A lone tyrosine stands out in the binding site on this MarR family transcriptional regulator from Pseudomonadota. It is the only aromatic residue on a mostly helical surface that includes a short glycine-arginine-alanine loop. The binder is an antibody Fv. Every structure described here, and every gain, loss or tie, is a computational estimate rather than a measurement.

The target sequence is: MSTGFYKTMPEVDGRKRCVVGIRGQTEDPAYPVDIWFDSLKSVANVLSIENQQLLKIIAEYEPKTITELAALTGRAVSNVSRTLKTLKKYDLVTLIRSKNTLSARINHQEFVVVINNEK

The starting design is: VH: EVQLLESGGGLVQPGGSLRLSCAASGFTSRVIGMSWVRQAPGKGLEWVSSIDSKSGGTYYADSVKGRFTISRDNSKNTLYLQMNSLRAEDTAVYYCARSTLRDGQPIAGMDVWGQGTTVTVSS VL: QAVLTQPASLSASPGASASLTCTLRSGISVGDYNIYWYQQKPGSPPQYLLRYSSDSDKQQGSGVPSRFSGSKDASANAGILLISGLQSEDEADYYCMIKNGFISVFGGGTKLTVL

Backbone model:
Amino acid sequence: MSTGFYKTMPEVDGRKRCVVGIRGQTEDPAYPVDIWFDSLKSVANVLSIENQQLLKIIAEYEPKTITELAALTGRAVSNVSRTLKTLKKYDLVTLIRSKNTLSARINHQEFVVVINNEK
Amino acid sequence: EVQLLESGGGLVQPGGSLRLSCAASGFTSRVIGMSWVRQAPGKGLEWVSSIDSKSGGTYYADSVKGRFTISRDNSKNTLYLQMNSLRAEDTAVYYCARSTLRDGQPIAGMDVWGQGTTVTVSS
Amino acid sequence: QAVLTQPASLSASPGASASLTCTLRSGISVGDYNIYWYQQKPGSPPQYLLRYSSDSDKQQGSGVPSRFSGSKDASANAGILLISGLQSEDEADYYCMIKNGFISVFGGGTKLTVL
Repeated sequence: MSTGFYKTMPEVDGRKRCVVGIRGQTEDPAYPVDIWFDSLKSVANVLSIENQQLLKIIAEYEPKTITELAALTGRAVSNVSRTLKTLKKYDLVTLIRSKNTLSARINHQEFVVVINNEK
Repeated sequence: EVQLLESGGGLVQPGGSLRLSCAASGFTSRVIGMSWVRQAPGKGLEWVSSIDSKSGGTYYADSVKGRFTISRDNSKNTLYLQMNSLRAEDTAVYYCARSTLRDGQPIAGMDVWGQGTTVTVSS
Repeated sequence: QAVLTQPASLSASPGASASLTCTLRSGISVGDYNIYWYQQKPGSPPQYLLRYSSDSDKQQGSGVPSRFSGSKDASANAGILLISGLQSEDEADYYCMIKNGFISVFGGGTKLTVL
């Protein structure tokens, strides 16, 4: 039984890296893929600079509410909420309900996008 | 109750250097950032630089990148702006500002301002 | 093209209302941002007035009278500061600001004169 015998990507200073694969462009990856996207365009849209900044703020400040997160970023609550729904769909954040509030936690801080130039 | 006091302004020749200080006192809920904002004589407000109070990450306006350095000393509760290679267009009143995060009604913008310190760059 | 554009001046009578606009550059939607408003009187530092994102997500600065309010005009891509019941002490410069994380941008400011 070798179910846990996959080669995992080495950590850098204790930081785990999220391996991002692209269907049809990631073949025989050296490490197991954590998150699959249908295209490089979808990776660029979801992991945009704006969305990476949002993820960074969530990690640093651990805001207690979506309203607090929106204020921290300077973005409207509706914009942040829509973005969080997209990030949750790709398992980039976890939404946590506590009493009458909703907050977010990031699942990954570092990303490696794997693209093979073979066939 | 939060007070910010800038110092270190003065008259300096082009190409010279100055270091501004901003001493903070009083209580606040959560400080998320501190900033320098300047105002040239008869002109509007211009954001210069900010520091992320949690990570220490620094941000600069394009007009000052490579010449100005924002820093802080948490043990002295003091913000600094090191200004090098000064130009006439850097002449302004320099304000220190603080961004706080209030529970229930978040602000997260520059909600506390100092009185300003004047920098004059002239030959 | 400036990120935020404000008219240089505006005049209004005591007791009337003033509507101060802050227009975002093409490609930046007012619907996506908090709009921060500041008042500055001669010889004094700016003072925080309020921020507005929506009617359900806004914040009034401490001690700021309720006659100061924020709104947005999506068709004009603009934030709006409304000052009702104008008083002589409202004569000041008014700045809007938006931020993206720790990067901030101010408008050019509007000088409000109360005649």

H: and L: mark the antibody's heavy and light chains, and unprefixed residues belong to the target. Numbering is sequential along each chain. Each step is compared with the parent, the best design so far.

Step 1 makes the replacement H:I107V in CDR-H3, where the isoleucine only grazes A71. According to the structural model, binding is essentially unaffected. Valine grazes A71 too, so the missing methyl group probably contributes little. The parent stays.

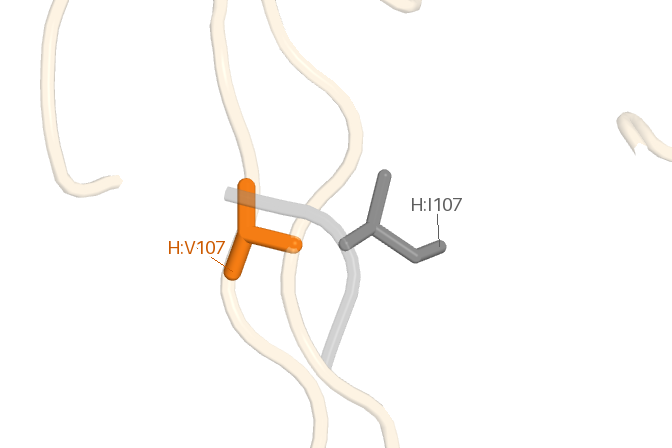
H:I107V, with no target residue near enough to draw; close-ups show the old side chain in gray, the new one in orange and target residues in blue. The close-ups each come from a single predicted structure, whose polar contacts are dashed; only those that persist from model to model count as bonds in the text.

Step 2 pairs H:R30Y in CDR-H1 with H:A108W in CDR-H3. The arginine forms a salt bridge with E68, and the alanine rests against A71. It would seem that the pair leaves predicted affinity far lower, and it is discarded. The variant has no reliable pose from which to read contacts. Losing the charge pair or forcing an indole into a methyl group's space could each be responsible.

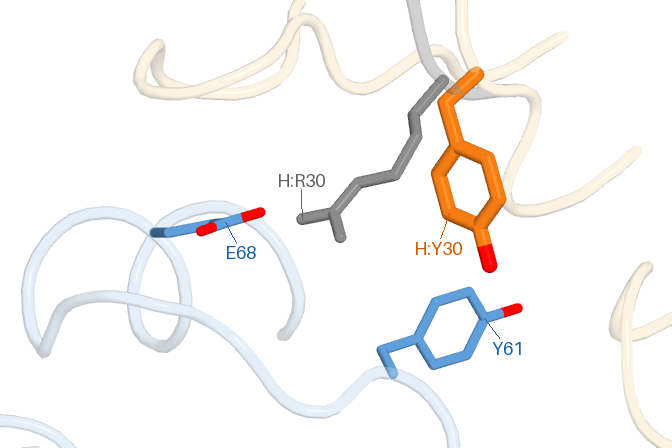
H:R30Y, shown with Y61 and E68.

Step 3 tries H:D103I in CDR-H3, where the aspartate lies near the similarly charged E68. In silico, the variant's affinity is on par with the parent's, and it is not kept. Isoleucine finds no lasting contact, and the tie suggests that the original repulsion costs little.

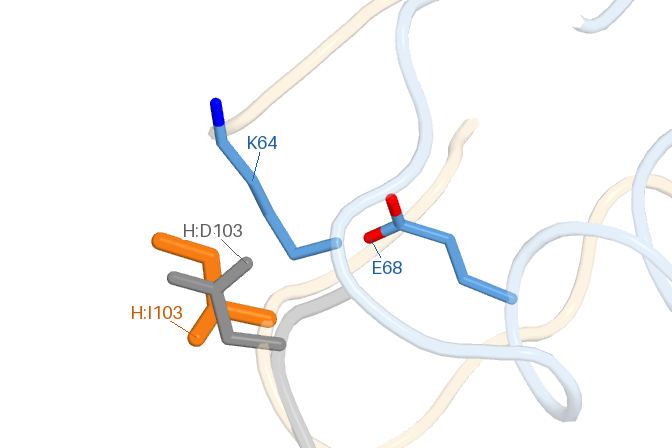
H:D103I, shown with K64 and E68.

Step 4 introduces L:N34Q in CDR-L1. The asparagine lies against G74, shares a main-chain hydrogen bond with it, and also bonds to the backbone of R75. The thing to know about L:N34Q is that it strengthens the modelled interaction. Glutamine keeps those contacts, adds a hydrogen bond to the backbone of A70 and leans on R75. Its extra methylene plausibly lets the same amide group reach more of the exposed backbone. This variant becomes the parent.

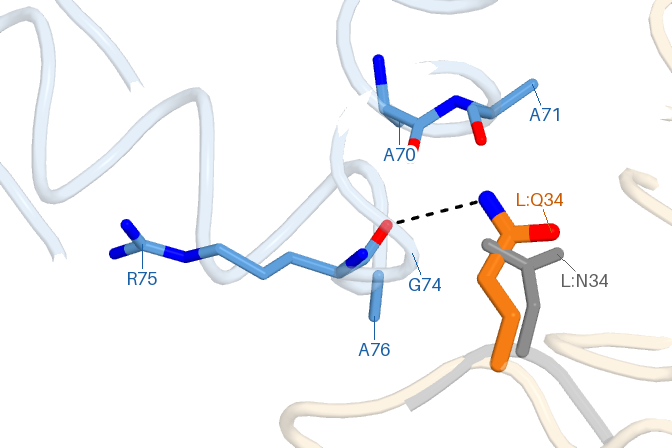
L:N34Q, shown with A70, A71, G74, R75 and A76.

Step 5 combines H:I32W in CDR-H1 with L:I103T in CDR-L3. H:I32 nestles against Y61 and L72 and hydrogen-bonds to Y61 through its backbone, while L:I103 merely brushes Q53. According to the structural model, binding decreases sharply. Neither new residue holds a steady contact. L:F102 picks up K56 and I57, but H:R30 loses its salt bridge to E68, H:K54 its bond to the E60 backbone, and H:A108 its contact with A71. Tryptophan may be too bulky here and displace the heavy chain, though its effect is not isolated. Both replacements are dropped.

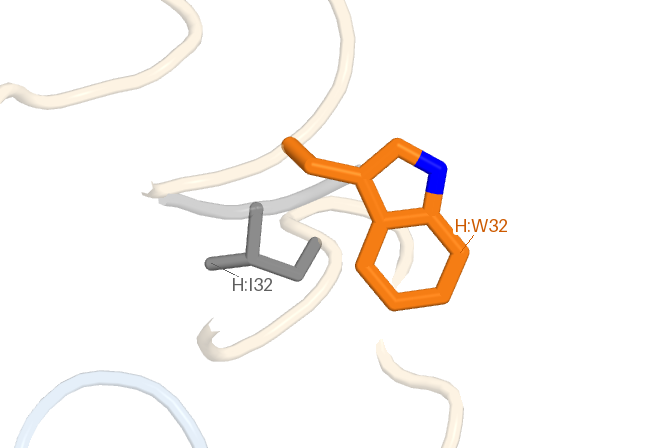
H:I32W, with the old binder superimposed on the new pose and no target residue near enough to draw.

Step 6 joins H:A108I to L:S53E in CDR-L2. The alanine sits on A71, and the serine skims A76 and V77. Predicted affinity would seem to end up much lower, so the parent stands. The glutamate settles against A76, but the isoleucine makes no stable contact and H:P106 also comes off A71. Crowding at H:108 would fit both this result and step 2, although each includes a second replacement.

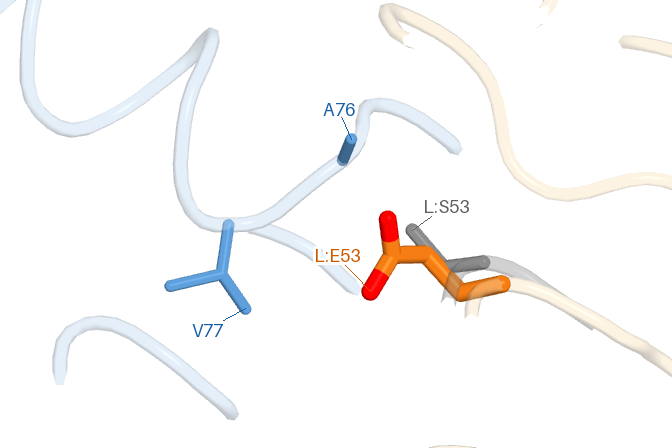
L:S53E, shown with A76 and V77.

Step 7 repeats H:I107V, now alongside L:Q34, with the isoleucine still at the fringe of A71. In silico, affinity is about level with the parent's. Valine has no persistent contact this time, again suggesting a peripheral position, and it is not adopted.

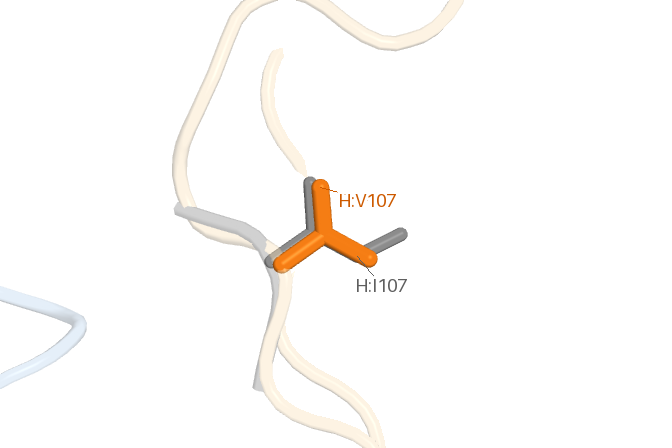
H:I107V, with no target residue close enough to appear.

Step 8 makes L:S53Y together with L:F102I in CDR-L3. The serine lightly touches A76 and V77, and the phenylalanine lies against Y61. The point to take from this pair is that it greatly weakens the predicted interaction. No dependable pose emerges, so contacts cannot explain the loss. Removing aromatic packing and adding bulk beside the target's loop are both possible causes. Neither replacement is kept.

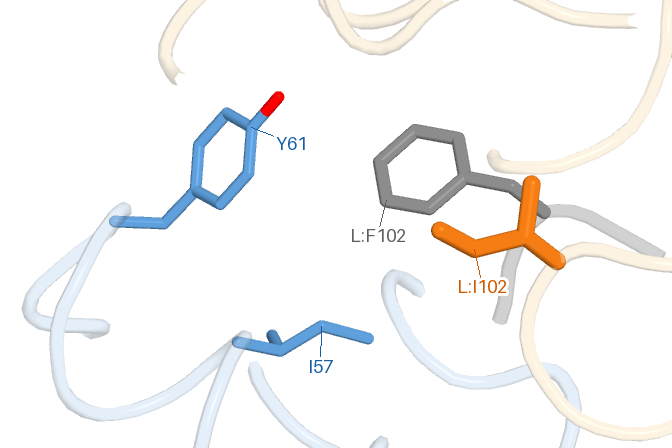
L:F102I, with the variant superimposed on the earlier design's pose, shown with I57 and Y61.

Step 9 replaces two glycines, through H:G57S in CDR-H2 and L:G101N in CDR-L3. H:G57 has no regular contact, while L:G101 shares a main-chain hydrogen bond with T73. According to the structural model, the pair increases binding. The serine hydrogen-bonds to K56. The asparagine keeps the T73 bond, adds hydrogen bonds to Q53 and the backbone of E50, and fits against Q53 and I57.

Nearby, H:S55 gains a bond to K56, L:Y33 meets R75 and L:K99 meets T73, while L:F102 leaves Y61. Small polar side chains appear to reach partners that glycine cannot, but the credit cannot be divided between them. Both pass into the new parent.

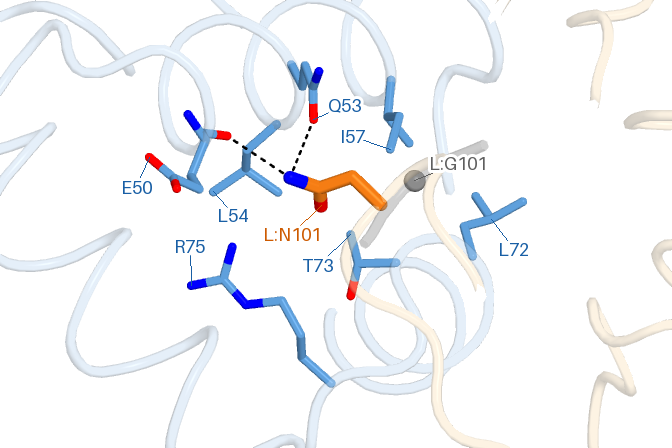
L:G101N, shown with E50, Q53, L54, I57, L72, T73 and R75.

Step 10 couples L:D57R in CDR-L2 with L:K99Y in CDR-L3. The aspartate just reaches T67 and V77, while the lysine bonds to the backbone of L72 and lies along T73 and G74. It would seem that computed affinity falls a long way, and the parent is retained. Yet the arginine rests on V77, and the tyrosine bonds to the backbones of A71 and L72 while covering L72, T73 and G74. L:F102 shifts from Q53 to Y61. These contacts do not explain the decline, a reminder that a busier interface need not be a better one.

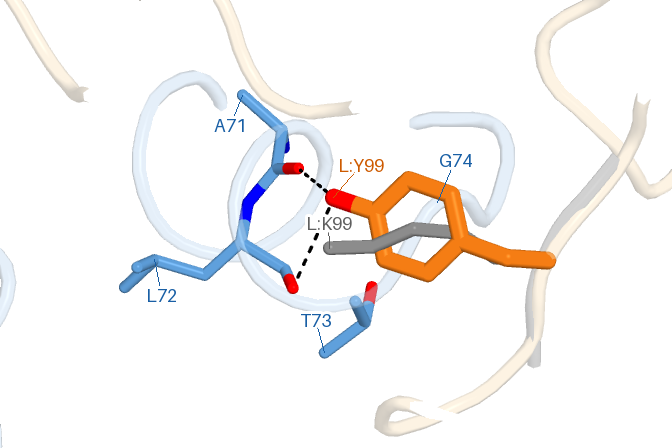
L:K99Y, shown with A71, L72, T73 and G74.

Step 11 tests L:F102D alone. In this parent, the phenylalanine presses against Q53 and I57. In silico, the variant's affinity declines, and it is set aside. Aspartate scarcely reaches either residue, and H:L101 loses L72. H:S55 trades its K56 bond for contact with E60, while the backbone of L:D32 gains a bond to N79. A short, charged side chain is probably a poor cover for the hydrophobic I57.

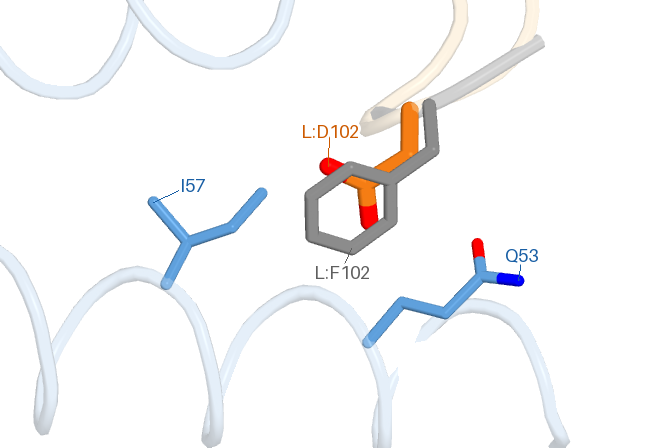
L:F102D, shown with Q53 and I57.

Step 12 brings together the framework replacement L:R51Y and L:N101E. The arginine hardly touches A71, whereas the asparagine engages E50, Q53, I57 and T73. What matters about this pair is that it weakens the modelled interaction severely. The tyrosine has no steady partner. The glutamate keeps the T73 bond and forms a salt bridge with R75, but gives up the hydrogen bonds to E50 and Q53. L:Y33 loses its packing on R75, L:Q34 its bond to the R75 backbone, and H:S55 its bond to K56. A carboxylate cannot donate hydrogen bonds as an amide does, which may account for the loss, though L:R51Y could contribute. The parent is unchanged.

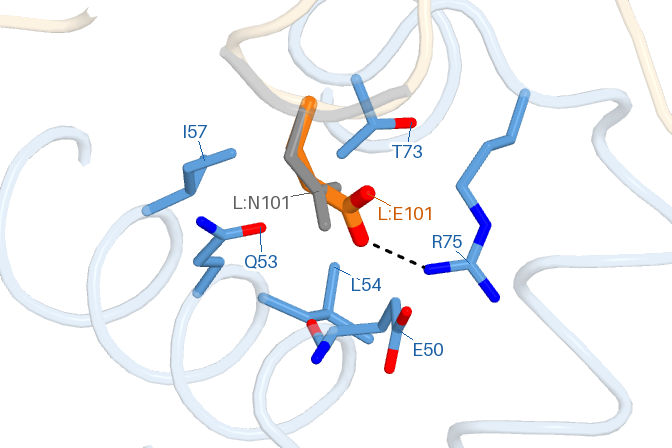
L:N101E, shown with E50, Q53, L54, I57, T73 and R75.

Step 13 makes H:S55E in CDR-H2, where the serine hydrogen-bonds to K56 and E60. According to the structural model, binding stays about the same. The glutamate lies against E60 despite their like charges, the serine's bonds disappear, and H:D52 loses its bond to Y61. The contacts do not reveal why this is tolerated. The serine remains.

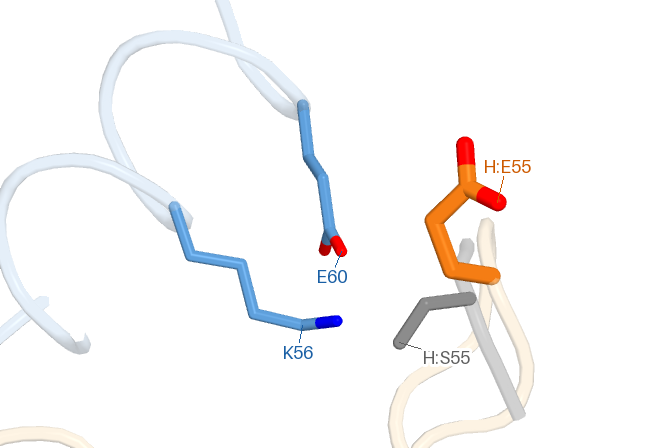
H:S55E, shown with K56 and E60.

Step 14 tries L:G31A in CDR-L1, where the glycine makes glancing contact with A76 and S78. It would seem that this leaves predicted affinity roughly where it was. Alanine touches the same residues just as lightly, so its methyl group probably adds little, and it is not carried forward.

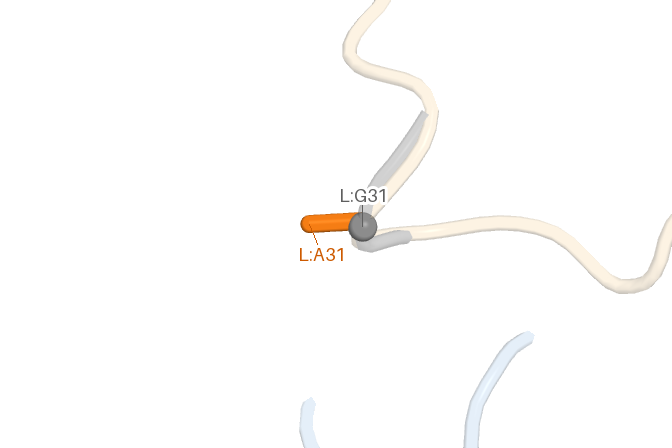
L:G31A, with no target residue within drawing distance.

The best design overall is the parent from step 9, which carries L:N34Q, H:G57S and L:G101N. It is predicted to bind far better than the starting design, and its interface is modelled with confidence.

Its sequence is: VH: EVQLLESGGGLVQPGGSLRLSCAASGFTSRVIGMSWVRQAPGKGLEWVSSIDSKSGSTYYADSVKGRFTISRDNSKNTLYLQMNSLRAEDTAVYYCARSTLRDGQPIAGMDVWGQGTTVTVSS VL: QAVLTQPASLSASPGASASLTCTLRSGISVGDYQIYWYQQKPGSPPQYLLRYSSDSDKQQGSGVPSRFSGSKDASANAGILLISGLQSEDEADYYCMIKNNFISVFGGGTKLTVL

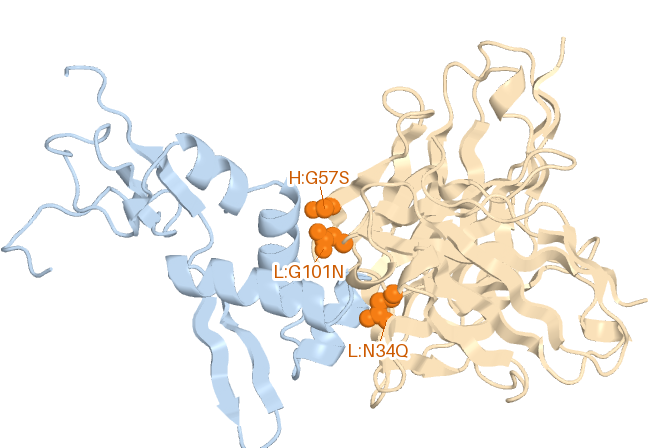
The whole final complex, with the target in pale blue, the binder in pale orange and side chains that differ from the start as orange spheres.

Against this target, the predictions favor neutral polar side chains that reach exposed backbone and nearby polar groups. Glutamine at L:34 suits the loop at G74 and R75. Asparagine at L:101, spanning E50, Q53 and T73, is favored together with serine at H:57, beside K56. Around them, the preferred design keeps hydrophobic packing: H:I32 on Y61 and L72, H:L101 on L72, H:P106 and the small H:A108 on A71, and the aromatic L:F102 on I57. It also retains L:K99 along T73 and G74, and salt bridges from H:R30 to E68 and from L:D32 to R82.

The predictions disfavor aspartate at L:102. On the less certain evidence of paired replacements, they also discourage extra bulk at H:32, H:108 and L:53, tyrosine at L:99 and glutamate at L:101. The replacements tried at H:55, H:103, H:107 and L:31 make little computed difference.